Client: My target is the molybdopterin synthase sulfur carrier subunit from Actinomycetes: MITVRYFAGARDAAGTETETVDTGTLGTLTEQIVAAHPTLADVLPRCSVLADGIRVHDPATPLSPGSTVDVLPPFAGG

The starting antibody Fv, numbered sequentially along each chain, is: VH: QITLKESGPTLVKPTQTLTLTCTVSGFSLTSYDVNWIRQPPGKALEWLGVILGSGRTRYNAAFMSRLTITKDNSKNQVVLTMNNMDPVDTATYYCARNFYPEDGEDDYYWGQGTLVTVSS VL: DIQMTQSPSSLSASVGDRVTITCKASQDIFGLLAWYQQKPGKAPKLLIYDASSRRTGVPDRFSGSGYGTDFTFTISSLQPEDIATYFCQQALDYPATFGQGTKLEIK

Folding the sequences together gives this model.
Amino acid sequence: MITVRYFAGARDAAGTETETVDTGTLGTLTEQIVAAHPTLADVLPRCSVLADGIRVHDPATPLSPGSTVDVLPPFAGG
Amino acid sequence: QITLKESGPTLVKPTQTLTLTCTVSGFSLTSYDVNWIRQPPGKALEWLGVILGSGRTRYNAAFMSRLTITKDNSKNQVVLTMNNMDPVDTATYYCARNFYPEDGEDDYYWGQGTLVTVSS
Amino acid sequence: DIQMTQSPSSLSASVGDRVTITCKASQDIFGLLAWYQQKPGKAPKLLIYDASSRRTGVPDRFSGSGYGTDFTFTISSLQPEDIATYFCQQALDYPATFGQGTKLEIK
């Protein structure tokens, strides 16, 4: 199980702050969360994604059971 | 070329409603978020709220009872409305667009700001 | 809300000095911190985003470091034109929050 946390505009797009996903890679995680939350499709390409605090980009990146994935859109606070 | 410009009254009386317009150019309001931020003279920046490309809004809890942000995508305008103004609301008001490092952007776009004085 | 505590609130230094300003976040913000320079009567100018990435055109005497909750902004050799107020801002979550600022003066 992977814990996904959504921040700022990604939280608004997902409609939830957190969820769990049973998946093995970043690519399959991405597919599953977009399928569950179609509005993420427009937001997610602009997000930074962290796996256990480390930025990840490659869809083949393995995700260990118990990992936390943070979906971090950039936003201006000004 | 991306620009944002704030416009509206510079003097408002206590209890009146402030309406400020941010006119944008060089990007689509359907694709980018626009924030309102203010700065009281000599004080820190305060984030007021944001309107997302989707049209959804988020407000700072300290202001949300009297704050509304709306937009007209076709007119390139974002509008801040703030009710029941008080002298402590005297500040320079800015609108600002998000930047997206993942898109390769490394700049951040602010309007020039407009000073609003709330005084009898 | 994520609180940003910035120190010092004012600082006086000589040209050529190394200047250090710190910000502490009330919770983990990863590397999602920006540093701004603001001169009187002007909008803030972004210098550094993602804690350590300089915006194009920003002189390399400006740098930032940190991850998590503790962040540092450094001017390696202070120049006369660096007189300004400097702010940090967390870029993780709503509401966006700013440090109270550091007023930098040349003595």

How does it sit?

Consultant: The light chain covers target Phe7, Leu50 and Leu72, the heavy chain meets target Asp12 and Arg46, and both hold the target's tail, Phe75 to Gly78. All structures and outcomes here are computed, without experimental confirmation.

Client: Light Tyr94 rests against target Ala8 and Phe75. With Tyr94 to Ile, does the binder become less sticky?

Consultant: Yes, it is predicted to be much less sticky. No reliable pose emerges; branched isoleucine may substitute poorly for a flat ring.

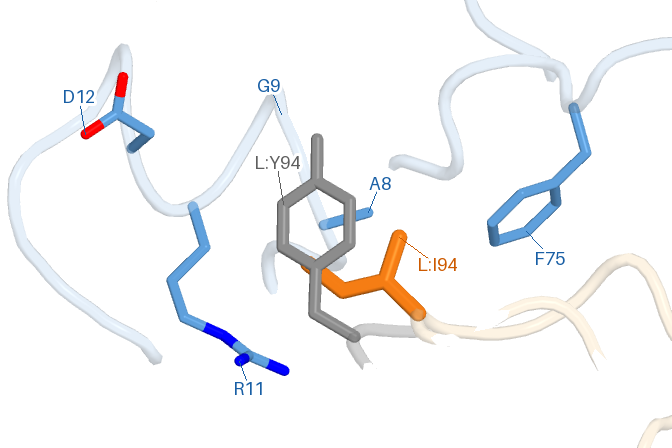
Light Tyr94 (gray) to Ile (orange), with target Ala8 and Phe75 (blue). Here and below, any dashes link polar atoms that lie close in one sampled model; some don't hold up in repeat predictions, and the text doesn't count them.

Client: Light Leu92 touches target Phe7; light Asp93 bonds to target Ala8's backbone and pairs with target Arg11. Classify Leu92 to Tyr plus Asp93 to Phe: affinity-enhancing, affinity-reducing or neutral?

Consultant: Strongly affinity-reducing in the prediction, with placement uncertain. Losing the salt bridge may contribute, but neither substitution is isolated here.

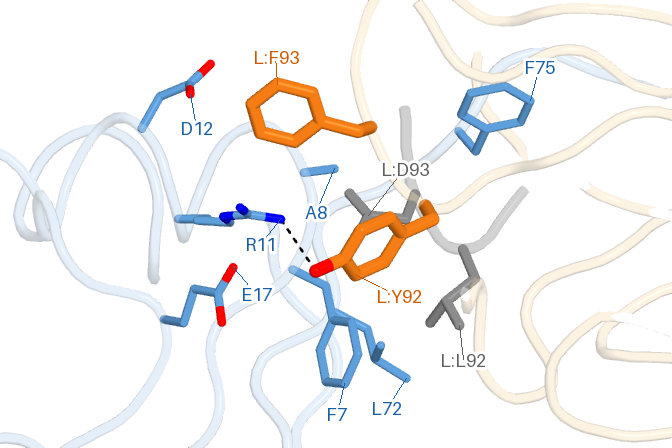
Light Leu92 to Tyr and Asp93 to Phe, with target Phe7 and Arg11.

Client: Say what light Tyr94 to Leu, beside target Ala8 and Phe75, does to the interaction.

Consultant: It greatly loosens the modelled interaction, leaving no dependable pose. As with isoleucine, hydrophobicity alone seems insufficient.

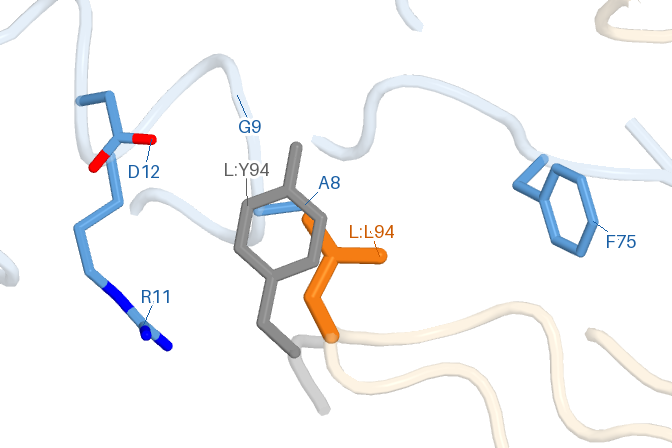
Light Tyr94 to Leu, with target Ala8 and Phe75.

Client: Heavy Arg56 bonds to target Asp12's backbone; heavy Asn98 touches target Phe75 and bonds to target Ala76's backbone. Is Arg56 to Ser plus Asn98 to Phe less sticky?

Consultant: Yes, less sticky by prediction. The pose is unresolved, though losing those hydrogen bonds could explain it.

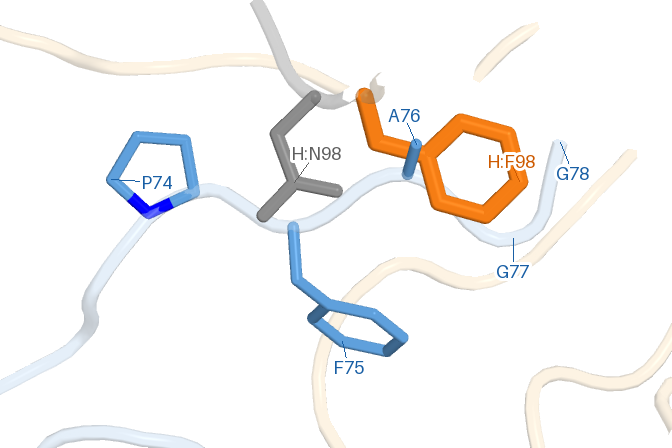
Heavy Asn98 to Phe, overlaid on the earlier pose, with target Phe75 and Ala76.

Client: Heavy Tyr108 grazes target Gly78. Classify Tyr108 to His.

Consultant: Predicted neutral, so tyrosine stays. Histidine makes no lasting contact, and there is probably little to lose.

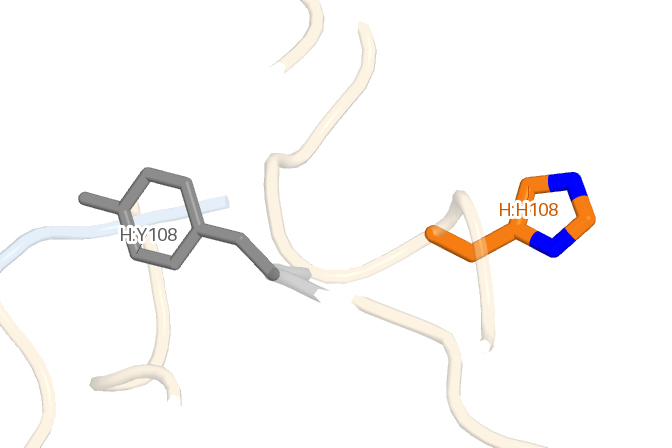
Heavy Tyr108 to His, with the old binder overlaid on the new pose and no target residue nearby.

Client: Heavy Glu102 brushes target Pro45, Arg46 and His57; light Leu92 touches target Phe7. Say what Glu102 to Leu plus Leu92 to Tyr does.

Consultant: It sharply loosens the predicted interaction, with no trustworthy pose. Light Tyr92 is a recurring suspect, though again accompanied.

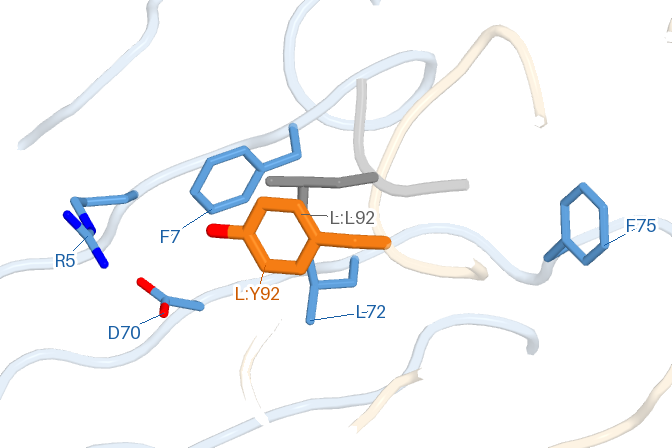
Light Leu92 to Tyr, with target Phe7 and Leu72.

Client: Light Leu32 lies against target Leu72. Is Leu32 to Val less sticky?

Consultant: No, it is predicted stickier and becomes the baseline. Valine meets target Phe75, so a shorter side chain may accommodate the tail better.

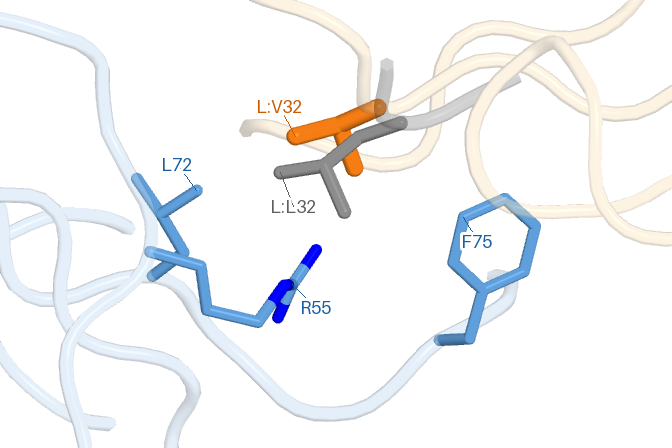
Light Leu32 to Val, with target Leu72 and Phe75.

Client: Heavy Tyr100 contacts target Arg46 and Pro74; heavy Tyr108 now contacts target Ala76. Classify changing both to Asp.

Consultant: Strongly affinity-reducing, as modelled. Of those contacts, only the one with target Arg46 survives, and heavy Glu102 loses its salt bridge to target Arg55. Small acids apparently cannot replace the rings' packing.

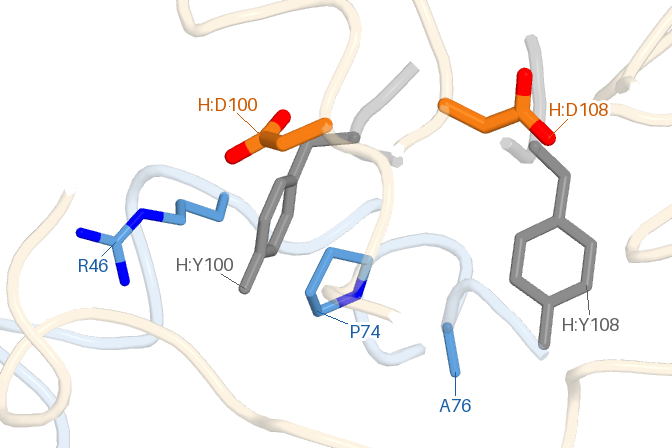
Heavy Tyr100 and Tyr108 to Asp, with target Arg46, Pro74 and Ala76.

Client: Light Phe30 spans target Phe7, Leu50, Asp70 and Leu72. Say what Phe30 to His does.

Consultant: It loosens the computed interaction. Histidine keeps target Leu50 and hydrogen-bonds to target Asp70, which probably cannot repay the lost hydrophobic coverage.

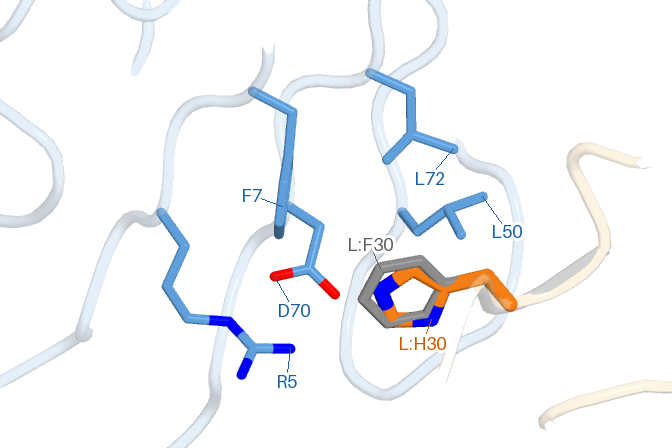
Light Phe30 to His, with target Leu50 and Asp70.

Client: Heavy Phe99 and light Asp50 touch target Phe75, the aspartate also pairs with target Arg55, and light Tyr94 touches target Ala8. Is combining Phe99 to Tyr, Asp50 to Glu and Tyr94 to Asp less sticky?

Consultant: Yes, far less by prediction. The salt bridge survives, but the binder shifts and light Asp94 scarcely reaches target Ala8. Losing that ring fits earlier results, though blame may be shared.

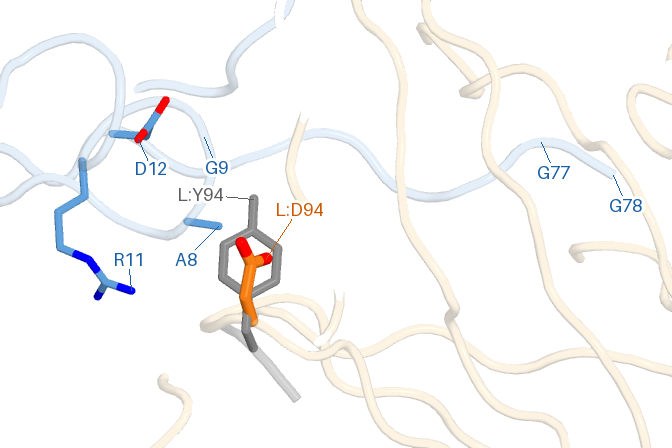
Light Tyr94 to Asp, with target Ala8 and Asp12.

Client: Light Ala91 touches target Phe75, and light Ala96 target Gly77. Classify Ala91 to Gly plus Ala96 to Phe.

Consultant: Predicted affinity-enhancing, and both join the baseline. Light Phe96 reaches target Ala8 as well as Gly77, while light Tyr94 gains a hydrogen bond to target Asp12. The ring may fill space while glycine makes room.

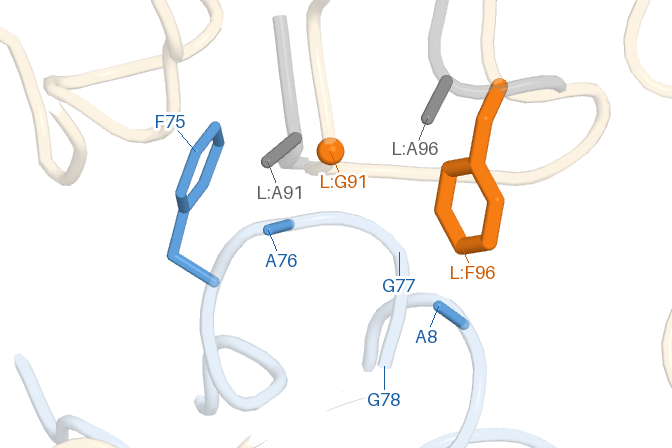
Light Ala91 to Gly and Ala96 to Phe, with target Ala8, Phe75 and Gly77.

Client: Heavy Asn98 now grazes target Ala76 and Gly78; heavy Tyr100 contacts target Arg46 and Pro74. Say what changing both to Asp does.

Consultant: It loosens the predicted interaction. Heavy Asp100 makes no steady contact, and heavy Glu102 and Asp103 lose their salt bridges. Extra charge may unsettle this already acidic loop.

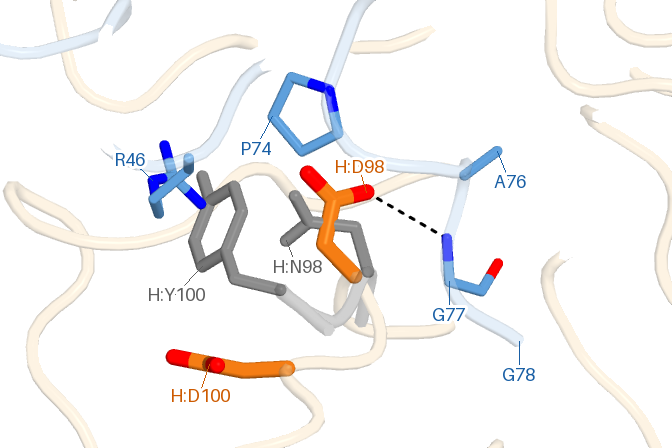
Heavy Asn98 and Tyr100 to Asp, with target Arg46, Pro74 and Ala76.

Client: Heavy Tyr100 has those same partners, and light Phe30 covers the patch around target Leu50. Is Tyr100 to Phe plus Phe30 to Pro less sticky?

Consultant: Yes, much less, as modelled. The pose moves; heavy Phe100 keeps its partners, while light Pro30 merely brushes target Arg5, making proline the likelier cause.

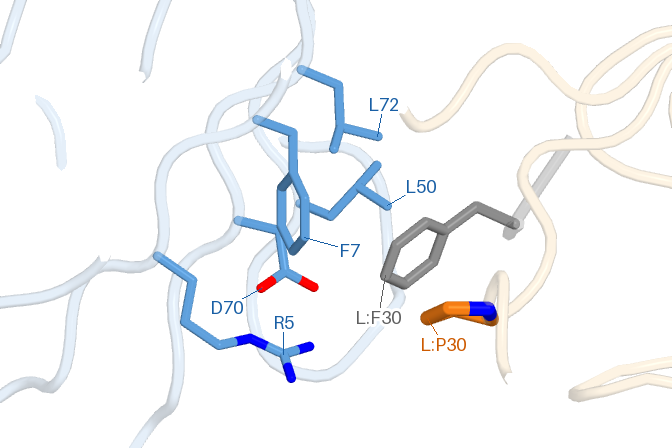
Light Phe30 to Pro, with target Arg5 and Leu50.

Client: Classify heavy Asn98 to Asp alone, where asparagine grazes target Ala76 and Gly78.

Consultant: Predicted affinity-reducing. Aspartate only skims the tail, and heavy Glu102 loses target Arg46 and Arg55. With size nearly unchanged, charge is the probable cause.

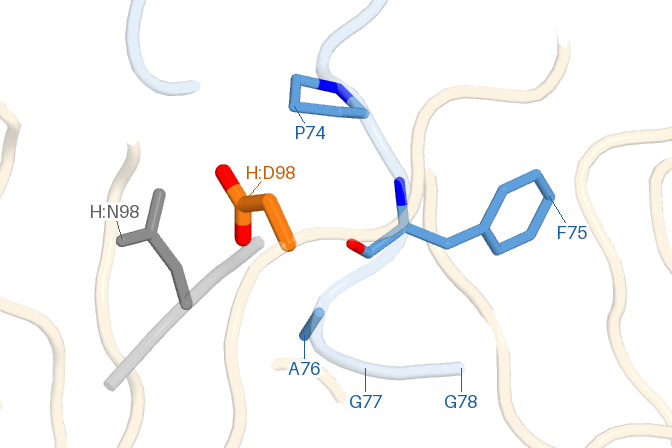
Heavy Asn98 to Asp, with target Pro74 through Gly78.

Client: Light Ala34 touches target Phe75. Say what Ala34 to Val does.

Consultant: Nothing notable; the predicted interaction holds, and alanine stays. Valine meets the same ring, its extra bulk apparently tolerated.

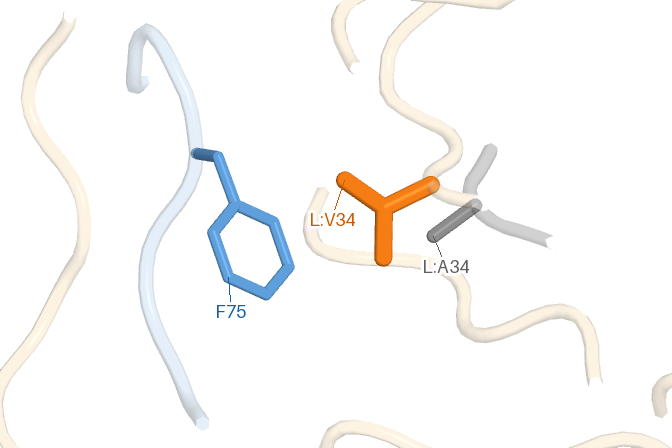
Light Ala34 to Val, with target Phe75.

Client: Light Leu92 still touches target Phe7. Is Leu92 to Tyr alone less sticky?

Consultant: Yes, far less by prediction. Tyrosine adds contact with target Leu72 and a hydrogen bond to target Asp70, but heavy Phe99, Glu102 and Tyr108 lose packing. Its bulk may disturb how the heavy chain sits.

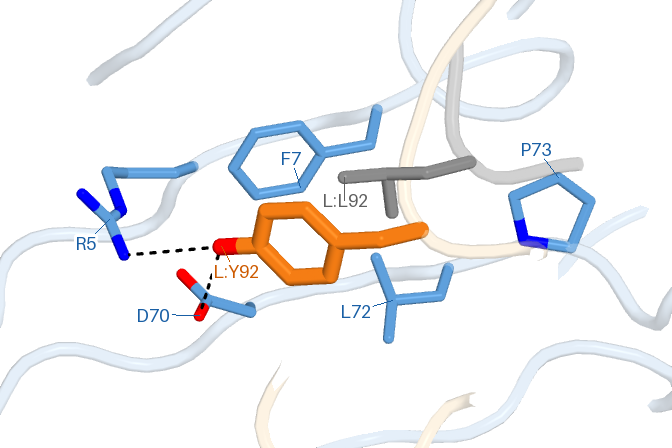
Light Leu92 to Tyr, with target Phe7, Asp70 and Leu72.

Client: Heavy Tyr32 now lacks steady contact, heavy Leu52 touches target Asp12, and light framework Tyr49 touches target Phe75. Classify Tyr32 to Ser, Leu52 to Gln and Tyr49 to Ile together.

Consultant: Predicted affinity-enhancing, and all enter the baseline. Serine grazes target Arg46, glutamine hydrogen-bonds to target Asp12, and isoleucine keeps target Phe75. A polar partner plausibly suits that aspartate, though no substitution earns separate credit.

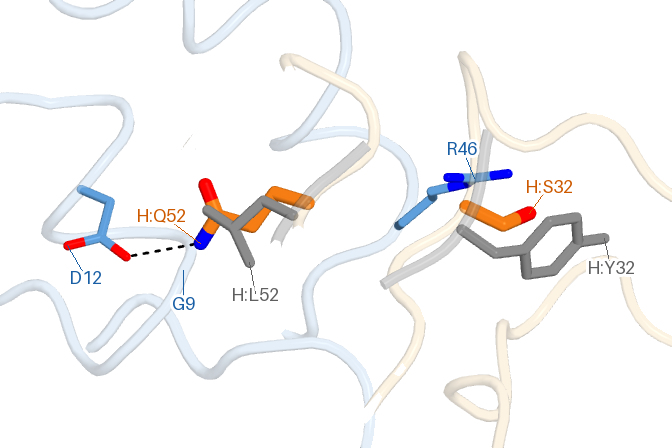
Heavy Leu52 to Gln and Tyr32 to Ser, with target Asp12 and Arg46.

Client: Light Phe30 covers its patch, light Ile49 touches target Phe75, and light Gly91 grazes target Pro73 and Phe75. Say what Phe30 to Leu, Ile49 to Tyr and Gly91 to Ala do together.

Consultant: They loosen the modelled interaction. Both restored residues meet target Phe75, but leucine retains only target Asp70. Reduced coverage probably matters, though the reversions may too.

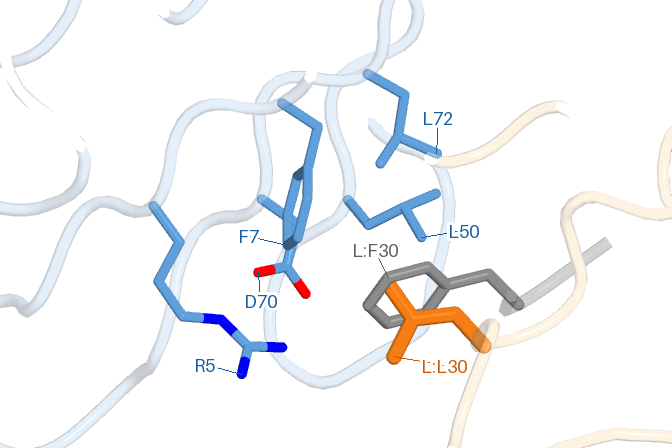
Light Phe30 to Leu, with target Phe7, Leu50, Asp70 and Leu72.

Client: Which design comes out best?

Consultant: The one carrying heavy Ser32 and Gln52 with light Val32, Ile49, Gly91 and Phe96. It has a confidently modelled interface and is predicted to bind far better than the start: VH: QITLKESGPTLVKPTQTLTLTCTVSGFSLTSSDVNWIRQPPGKALEWLGVIQGSGRTRYNAAFMSRLTITKDNSKNQVVLTMNNMDPVDTATYYCARNFYPEDGEDDYYWGQGTLVTVSS VL: DIQMTQSPSSLSASVGDRVTITCKASQDIFGVLAWYQQKPGKAPKLLIIDASSRRTGVPDRFSGSGYGTDFTFTISSLQPEDIATYFCQQGLDYPFTFGQGTKLEIK

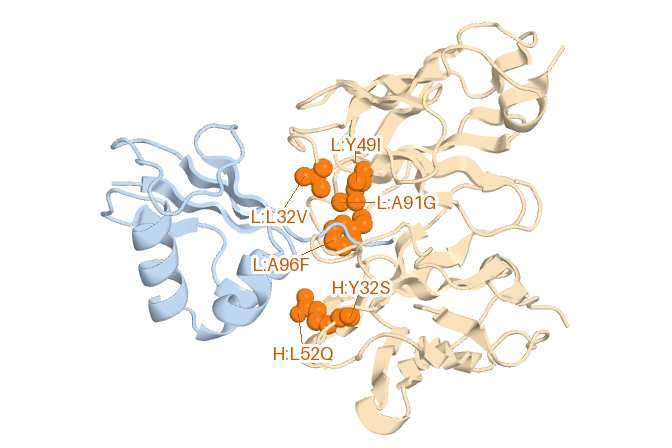
The final complex, target pale blue and binder pale orange, with changed side chains as orange spheres.

Client: What does this target want from a binder?

Consultant: The predictions favor aromatic rings at light 30, over target Phe7, Leu50 and Leu72; at light 94, beside target Ala8; and probably at heavy 100, against target Arg46 and Pro74. Around target Phe75 they favor compact light Val32 and, within combinations, light Ile49 and the light Gly91–Phe96 pair. The target's charges take polar partners in the best model: light Asp93 for Arg11, heavy Gln52 and Arg58 for Asp12, and heavy Glu102 for Arg46.

They disfavor removing the rings at light 30 and 94, swapping light Phe30 for polar histidine, enlarging light Leu92 to tyrosine, and adding aspartate at heavy 98 or, in the combinations tried, heavy 100. A new hydrogen bond need not improve predicted binding when packing is lost.